# Side-chain replacements in a minibinder against FliW

The target was flagellar assembly factor FliW from Crocosphaera watsonii.

Target sequence: MMTVYPSSLTLMIPIEPEDHQMAERFSEGCKTFSNTEQVYLTTLAVSVVKSYLKIFDIDSQIRFLKAFNHVPYLLINDQQKLTYQSVLEDESTVQIAVFLPNSLGCALVEINEDMTQGKILGVVDSAVSQWVAIDELNLRSPEQFLSALQ

Starting binder sequence: SKEDKEEIEALKGMITYYKDAIYNLKEYIAELKEEIAEEDSEATRKLLAKRKKHLVDSKAMLKKLKKALKKMQ

In silico complex, binder last:
């Protein structure tokens, strides 16, 4: 009966050692400590989104704008663009730091304290330049987002 | 080209977004400083430091975006 995971349940996606190795590599050469940490956590977030999509046999690739390689996006089914952003479990407010116009939005990914699991909270599909409470965001659930992809 | 036009529009949108986000981040930082002045706490000081680093990174990103847009035009 439950052929799709409920949005409020347990879609905890493991973060594997390989994901950490990639995040460390991507964060190398950063000029500031906060930039290094941001790159690390953002790389974990995209790994969670890719793993989530792979469960449903949805192809995705990390891409960069031709003229700009500092903000990656996820290209889904060679067609649709998605950005992603991490939050930690102890964070209650957020600003969507990067919002790519003409995209599906920004997937918000909660990374647990020991960075062993991630949970997709949902997709923000409009610009959020204000600091807002996470529980006040208008998020499409992962299930709603998946349905729109198909 | 069509791809170049789409990329230029994306860069312009991101620049506009980052300008707004930086403004809002500066306001948040000012509020944190006022909070510390009224009632200093370790938690608020840590958050202030984190948001200041976020501001530095956001400004650096805006500068890089502007440079990329100029290069495409």
């Amino acid at each position: 009966m439950m052929t799709v995971y409920p949005s409020s349940l347990t879609l905890m996606i493991p973060i594997e050692p390989e994901d950490h190795q990639m995040a460390e590599r991507f964060s190398e050469g950063c000029k500031t400590f906060s930039n290094t940490e941001q790159v690390y956590l953002t790389t974990l977030a995209v790994s969670v989104v890719k793993s989530y999509l792979k469960i449903f046999d949805i192809d995705s690739q990390i891409r960069f704008l031709k003229a700009f390689n500092h903000v990656p996006y996820l290209l889904i089914n060679d067609q649709q663009k998605l950005t992603y952003q991490s939050v930690l479990e102890d964070e209650s407010t957020v600003q969507i730091a990067v919002f790519l116009p003409n995209s599906l939005g920004c997937a918000l990914v909660e990374i647990n304290e020991d960075m062993t699991q991630g949970k997709i909270l949902g997709v923000v599909d409009s610009a959020v330049s204000q600091w807002v409470a996470i529980d006040e965001l208008n998020l499409r659930s992962p299930e709603q987002f998946l349905s729109a992809l198909q | 080209s069509k791809e170049d036009k789409e990329e230029i529009e994306a860069l312009k949108g991101m620049i506009t977004y980052y300008k707004d986000a930086i403004y809002n981040l500066k306001e948040y930082i000012a509020e944190l400083k006022e909070e510390i002045a009224e009632e200093d706490s370790e938690a608020t000081r840590k958050l202030l430091a984190k948001r200041k680093k976020h501001l530095v990174d956001s400004k650096a990103m805006l500068k890089k975006l502007k440079k990329a847009l100029k290069k495409m035009q």

All structures and binding changes were predicted by computation, and none was confirmed by measurement.

## The Ser129–Trp131 and Leu65–Phe68 loops of FliW

Step 1 changed binder Asn24 to Tyr, which improved predicted affinity. On helix 1, the asparagine had hydrogen-bonded to target Ser129. Tyrosine still lay against target Ser129 and Gln130 but bonded to Gln130 instead, and its ring may have covered this loop better. Tyr24 was carried forward.

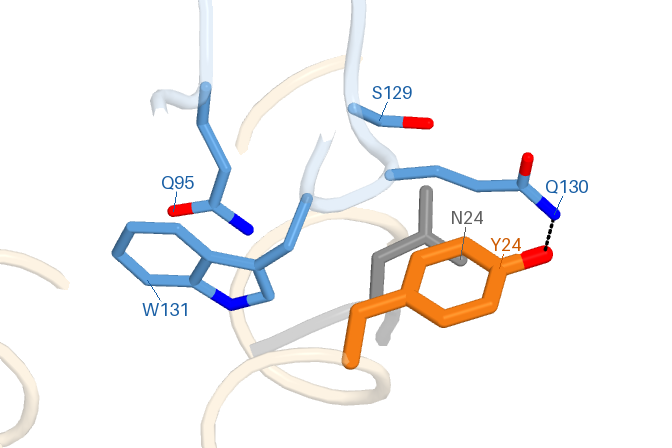
Asn24 to Tyr beside target Ser129 and Gln130, with the old side chain gray, the new one orange and target residues blue. The close-ups each come from a single predicted structure, whose polar contacts are dashed; the text follows the consensus of the predictions, so the two can differ.

Step 2 changed binder Tyr28 to Pro; predicted binding was diminished. Both residues touched target Trp131, but proline lacks a backbone amide hydrogen and may have strained helix 1. A distant salt bridge from binder Glu6 to target Lys81 also disappeared. Tyr28 stayed.

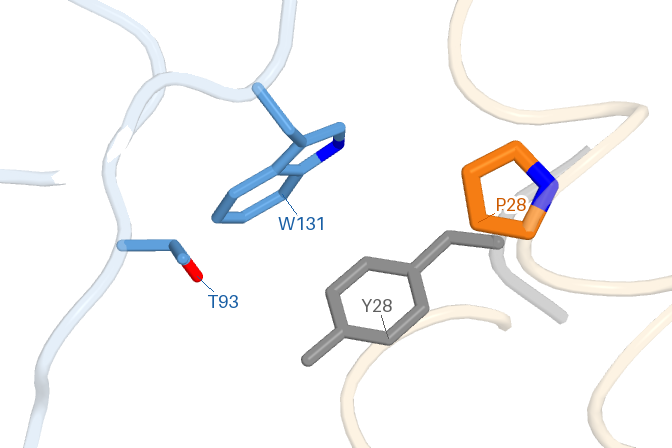
Tyr28 to Pro beside target Thr93 and Trp131.

In step 3, the binder variant Leu65 to Gln was predicted to bind about as well as the best design so far. Either side chain reached from helix 2 to target Phe68, suggesting that this contact did not require leucine. The replacement was not kept.

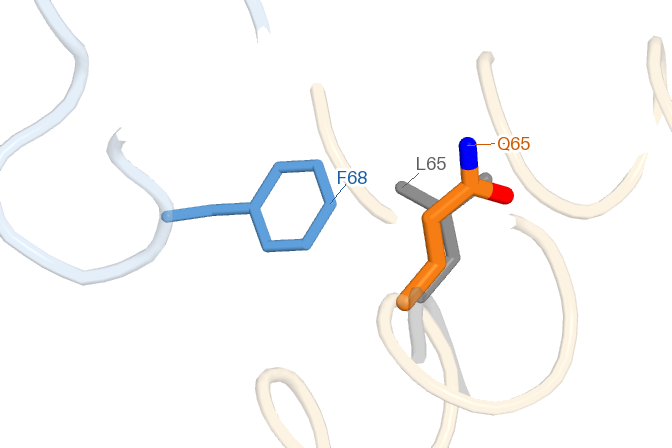
Binder Leu65 to Gln beside target Phe68.

Step 4 combined binder Glu7 to Arg with Tyr28 to Gln, a large setback in predicted binding. Glu7 had hydrogen-bonded to the backbone of target Lys66 and Ala67, and Tyr28 had rested on target Trp131. The variant could not be placed reliably and was dropped. A positive charge near Lys66 may have been unfavorable, but neither replacement was tested alone.

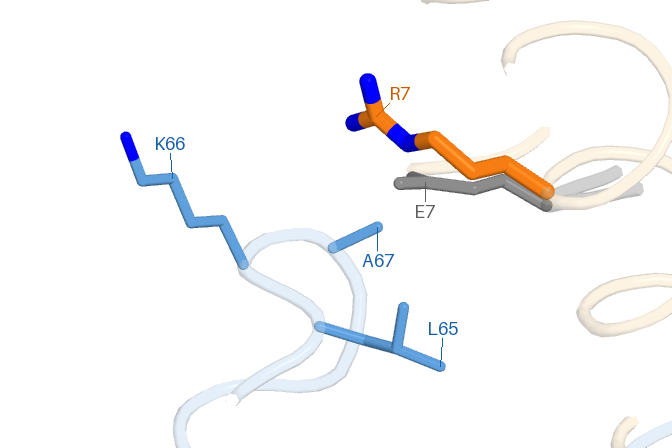
Glu7 to Arg beside target Leu65, Lys66 and Ala67.

## Around target Gln95, Ser34 and Trp131

Step 5 paired binder Ala21 to Thr with Arg51 to Met, which weakened predicted affinity. Ala21 had made a backbone hydrogen bond to target Gln95, which threonine only grazed, and methionine gave up arginine's contact with target Trp131. The binder also shifted on the target. Either replacement could have been responsible, and both were discarded.

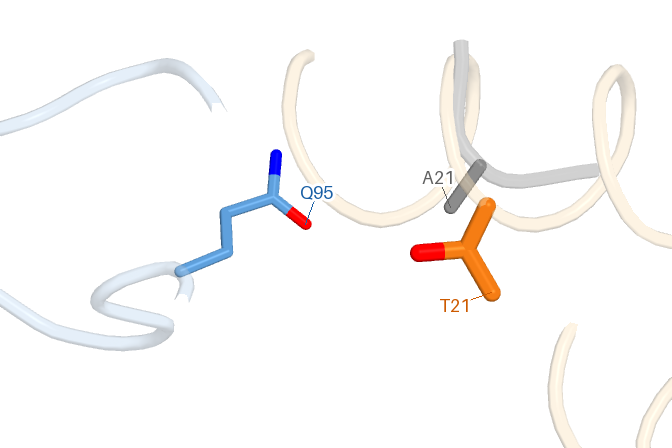
Ala21 to Thr beside target Gln95, with the old binder laid onto the new pose.

Step 6 changed binder Asp57 to Met; modelled binding was reduced. The hydrogen bond from helix 2 to target Ser34 gave way to a simple contact with target Asn35, and binder Ala21 lost its bond to target Gln95. This polar loop probably suited a carboxylate better than a hydrophobic chain. Asp57 stayed.

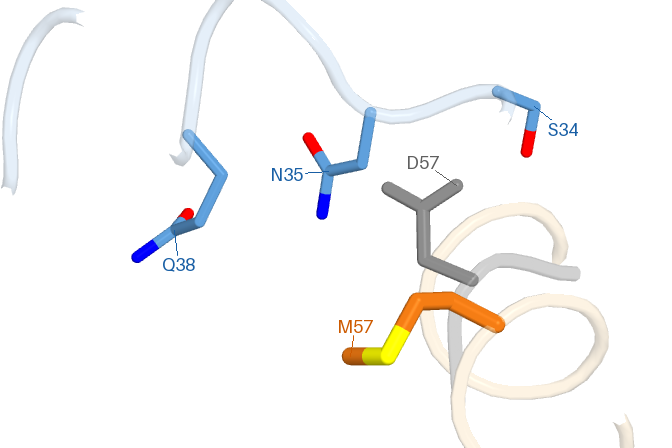
Asp57 to Met beside target Ser34, Asn35 and Gln38.

In step 7, the binder variant Tyr28 to Met was predicted to bind far more weakly and was rejected. Methionine met target Trp131, as tyrosine had, so the contacts did not explain the loss.

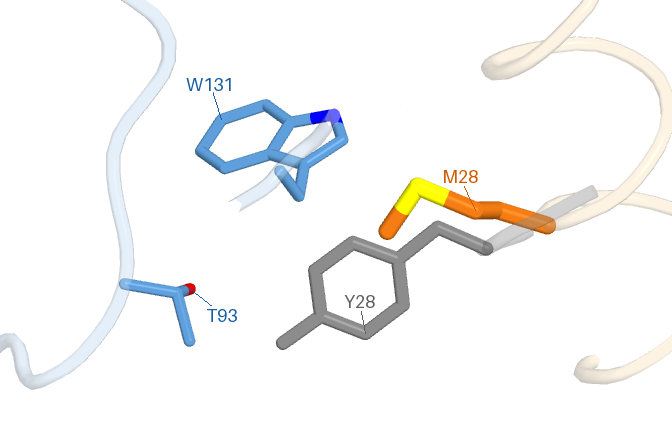
Tyr28 to Met beside target Thr93 and Trp131.

Step 8 combined binder Ala21 to Tyr with His54 to Tyr and fell far behind the best design so far in predicted binding. The original residues had met target Gln95 and Trp131, respectively. No dependable arrangement of the complex emerged, and the pair was dropped. Crowding by either larger side chain was a plausible cause.

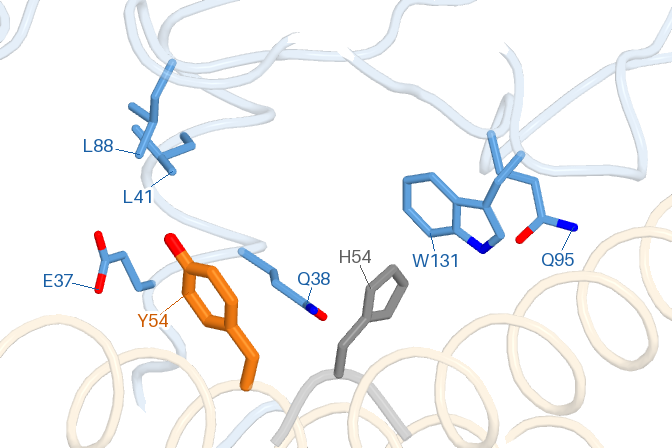
His54 to Tyr beside target Gln38, Gln95 and Trp131.

## The target's Ile96–Pro101 stretch and Phe68 loop

Step 9 paired binder Gly13 to Asn with Tyr17 to Trp, which improved predicted affinity. Glycine had scarcely reached target Phe99, whereas asparagine lay against it and hydrogen-bonded to its backbone. Tryptophan kept tyrosine's contacts with target Ile96, Ala97 and Ser129, added Gln95, and bonded to the backbone of Ile96 and Val128. Helix 1 thus appeared to engage the target's exposed loop backbone more fully. Both replacements were carried forward, although their separate contributions were unresolved.

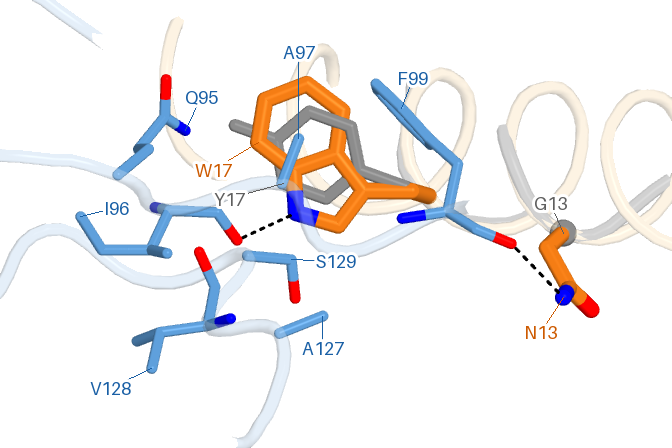
Gly13 to Asn and Tyr17 to Trp beside target Ile96, Phe99 and Val128.

Step 10 changed binder Leu65 to Phe; predicted binding was preserved. The ring retained leucine's contact with target Phe68 and also reached Val71, but the extra contact brought no evident benefit. Phenylalanine was not adopted.

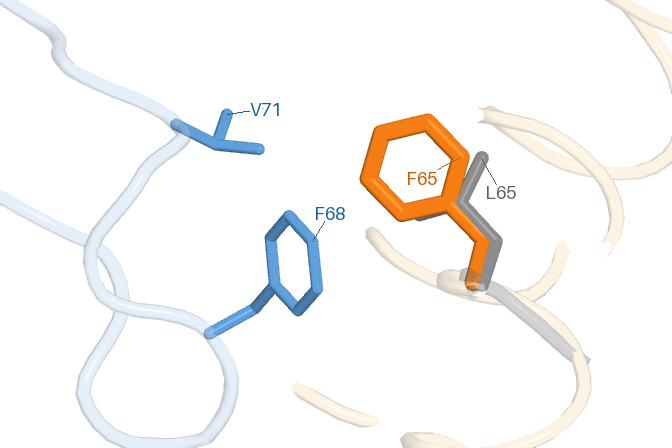
Binder Leu65 to Phe beside target Phe68 and Val71.

In step 11, the binder variant with Glu7 to Trp and Ala21 to His was predicted to bind far more weakly. Glu7 had bonded to target Lys66 and Ala67, and Ala21 to target Gln95. Added bulk may have disrupted either site, but the variant's placement was too uncertain to tell. Neither replacement was kept.

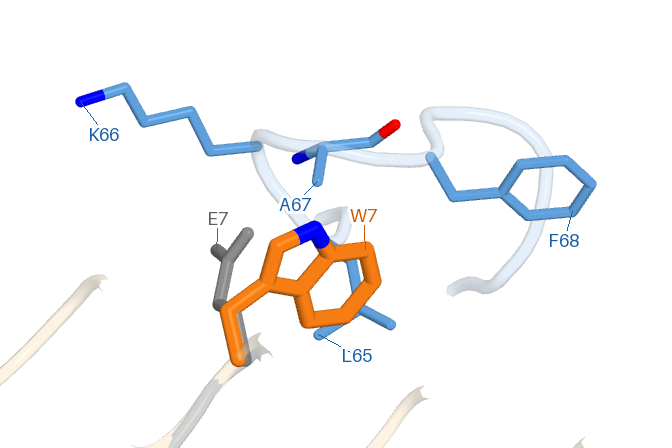
Glu7 to Trp beside target Leu65 to Phe68, with the variant laid onto the earlier design's pose.

Step 12 combined binder Trp17 to Tyr with Tyr28 to Asp, for neither a gain nor a loss in predicted binding. Tyr17 lacked tryptophan's bonds to the target backbone, and Asp28 only brushed target Gln130 and Trp131, while binder Arg51 gained a hydrogen bond to target Thr93. A ring at position 28 was therefore dispensable in this combination. The pair was set aside.

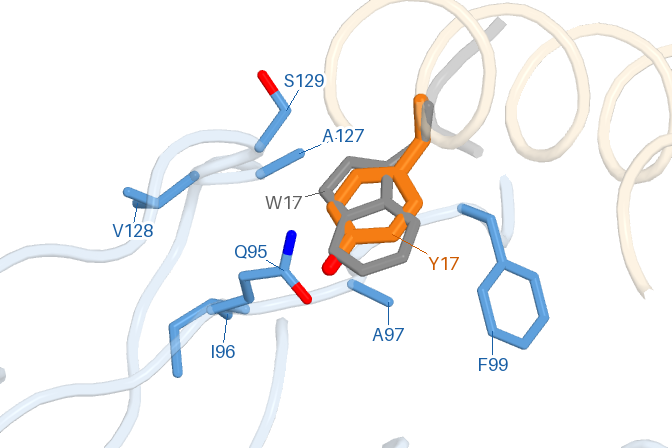
Trp17 to Tyr beside target Ile96, Ala97 and Ser129.

## The contact face of binder helix 2

Step 13 paired binder Lys50 to Gly with Asp57 to Glu, which left predicted affinity about as it was. The salt bridge to target Glu91 and the hydrogen bond to target Ser34 both vanished, while binder Lys64 gained a bond to the backbone of target Phe33. Neither lost interaction seemed essential, though the new bond may have compensated. The pair was not retained.

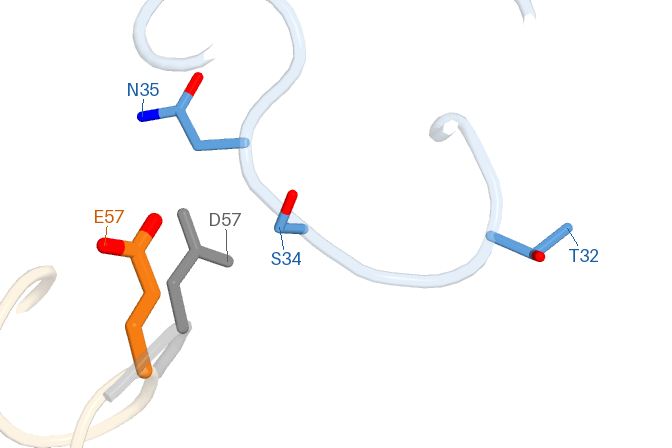
Asp57 to Glu beside target Thr32, Ser34 and Asn35.

Step 14 changed binder Leu65 to Ala; predicted binding was enhanced. Alanine hardly reached target Phe68, but binder Met14 now met that ring, and binder Ala10 met target Leu65 and Leu100. Hydrogen bonds from binder Ala21 and Tyr24 were lost. Since glutamine and phenylalanine had made no clear difference, the small side chain may have let helix 1 settle against the target. Ala65 was carried forward.

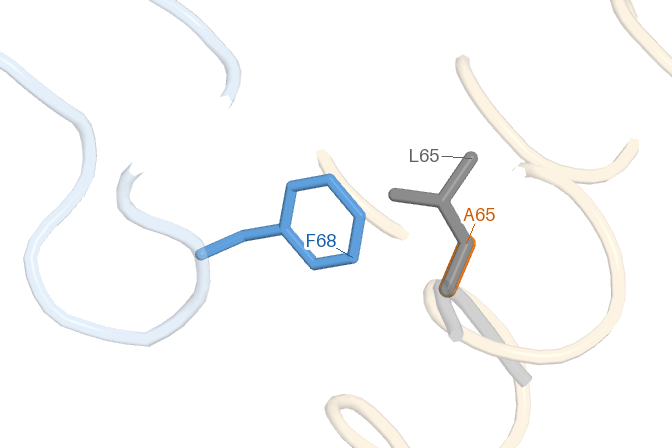
Binder Leu65 to Ala beside target Phe68.

## Polar contacts along both helices

In step 15, the binder variant Tyr24 to Asn was predicted to bind more weakly. Asparagine still touched target Gln130 and regained its bond to the Ser129 backbone, while binder Arg51 lost its bond to target Thr93. Tyrosine was favored even without its earlier hydrogen bond, which suggested that the ring itself mattered. Tyr24 stayed.

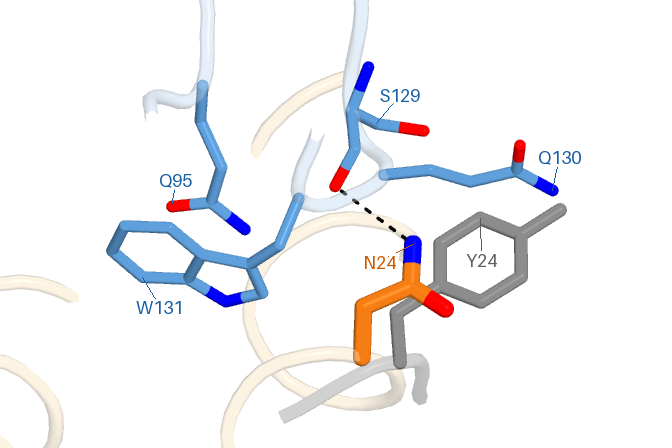
Tyr24 to Asn beside target Ser129 and Gln130.

Step 16 combined binder Glu3 to Gln with Trp17 to Phe and roughly matched the best design so far in predicted binding. Gln3 lost the salt bridge to target Lys66. Phe17 covered much the same surface as tryptophan without its hydrogen bonds, so aromatic packing was probably the main role of this position. Neither replacement was adopted.

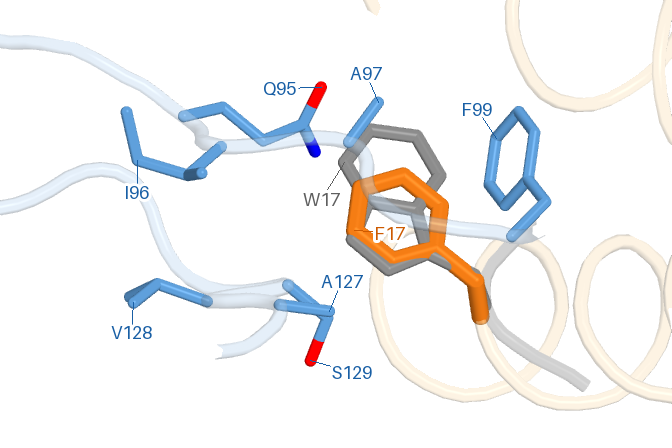
Trp17 to Phe beside target Ile96, Phe99 and Ala127.

Step 17 changed binder Lys53 to Arg, which left predicted affinity essentially unchanged. Lysine had hydrogen-bonded to the backbone of target Ser34, whereas arginine found no lasting partner, implying that the bond contributed little. Lys53 stayed.

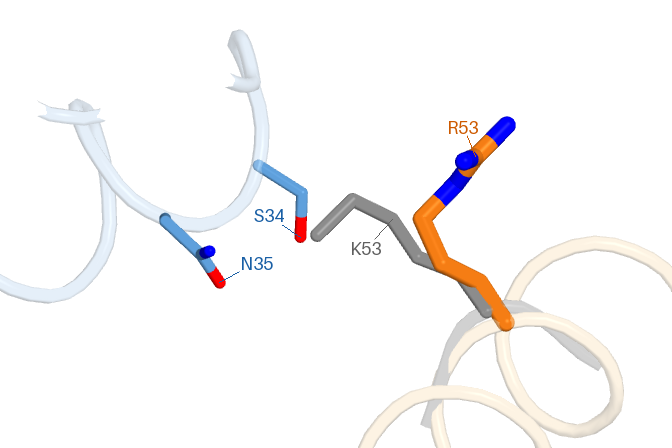
Lys53 to Arg beside target Ser34 and Asn35.

Step 18 changed binder Glu7 to Thr; modelled binding was preserved. Threonine still touched target Leu65 but lost the bonds to the backbone of Lys66 and Ala67. New contacts from binder Met61 and Lys64 to target His70 may have offset this loss. The replacement was not kept.

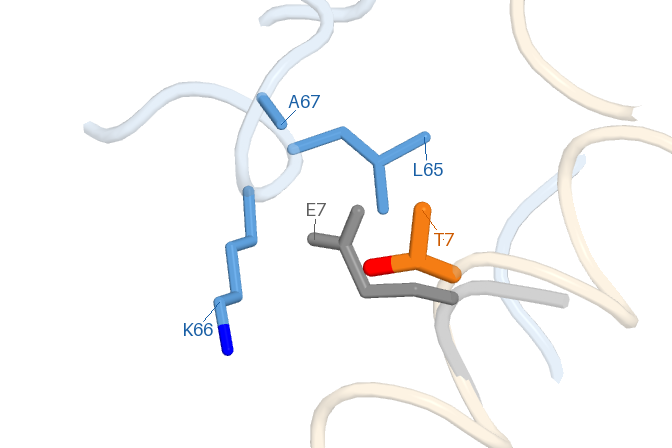
Glu7 to Thr beside target Leu65, Lys66 and Ala67.

## The whole interface

The best design overall came from step 14 and carried Gly13 to Asn, Tyr17 to Trp, Asn24 to Tyr and Leu65 to Ala. It was predicted to bind far better than the starting binder.

Final binder sequence: SKEDKEEIEALKNMITWYKDAIYYLKEYIAELKEEIAEEDSEATRKLLAKRKKHLVDSKAMLKKAKKALKKMQ

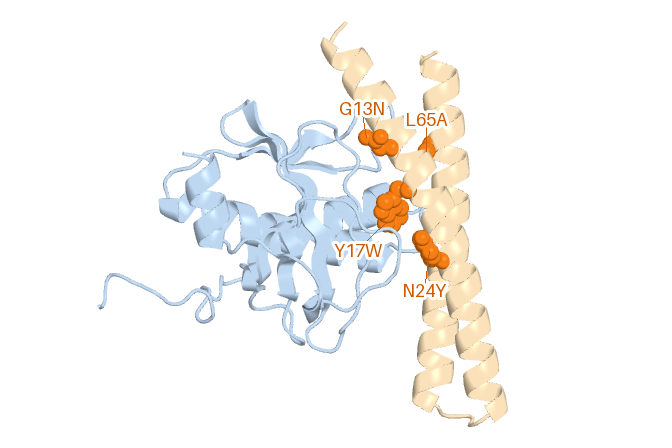
The final complex, with the target pale blue, the binder pale orange and side chains that differ from the start shown as orange spheres.

On helix 1, the predictions favored an aromatic residue at position 17 against target Ile96 and Ala97, and tyrosine at 24 against target Gln130. Asparagine at 13, bonded to the backbone of target Phe99, was favored together with Trp17 but never isolated. On helix 2, they favored a small residue at 65, with binder Leu11, Met14 and Met61 providing hydrophobic cover for target Phe68. Binder Leu25, Tyr28, Arg51 and His54 surrounded target Trp131.

The predictions disfavored proline or methionine at binder position 28, and methionine in place of an acidic residue at 57. Every variant with a larger residue at 21, or with arginine or tryptophan at 7, also fared worse, although each carried a second replacement. Individual salt bridges and hydrogen bonds from binder positions 3, 7, 50 and 53 could be lost at little predicted cost.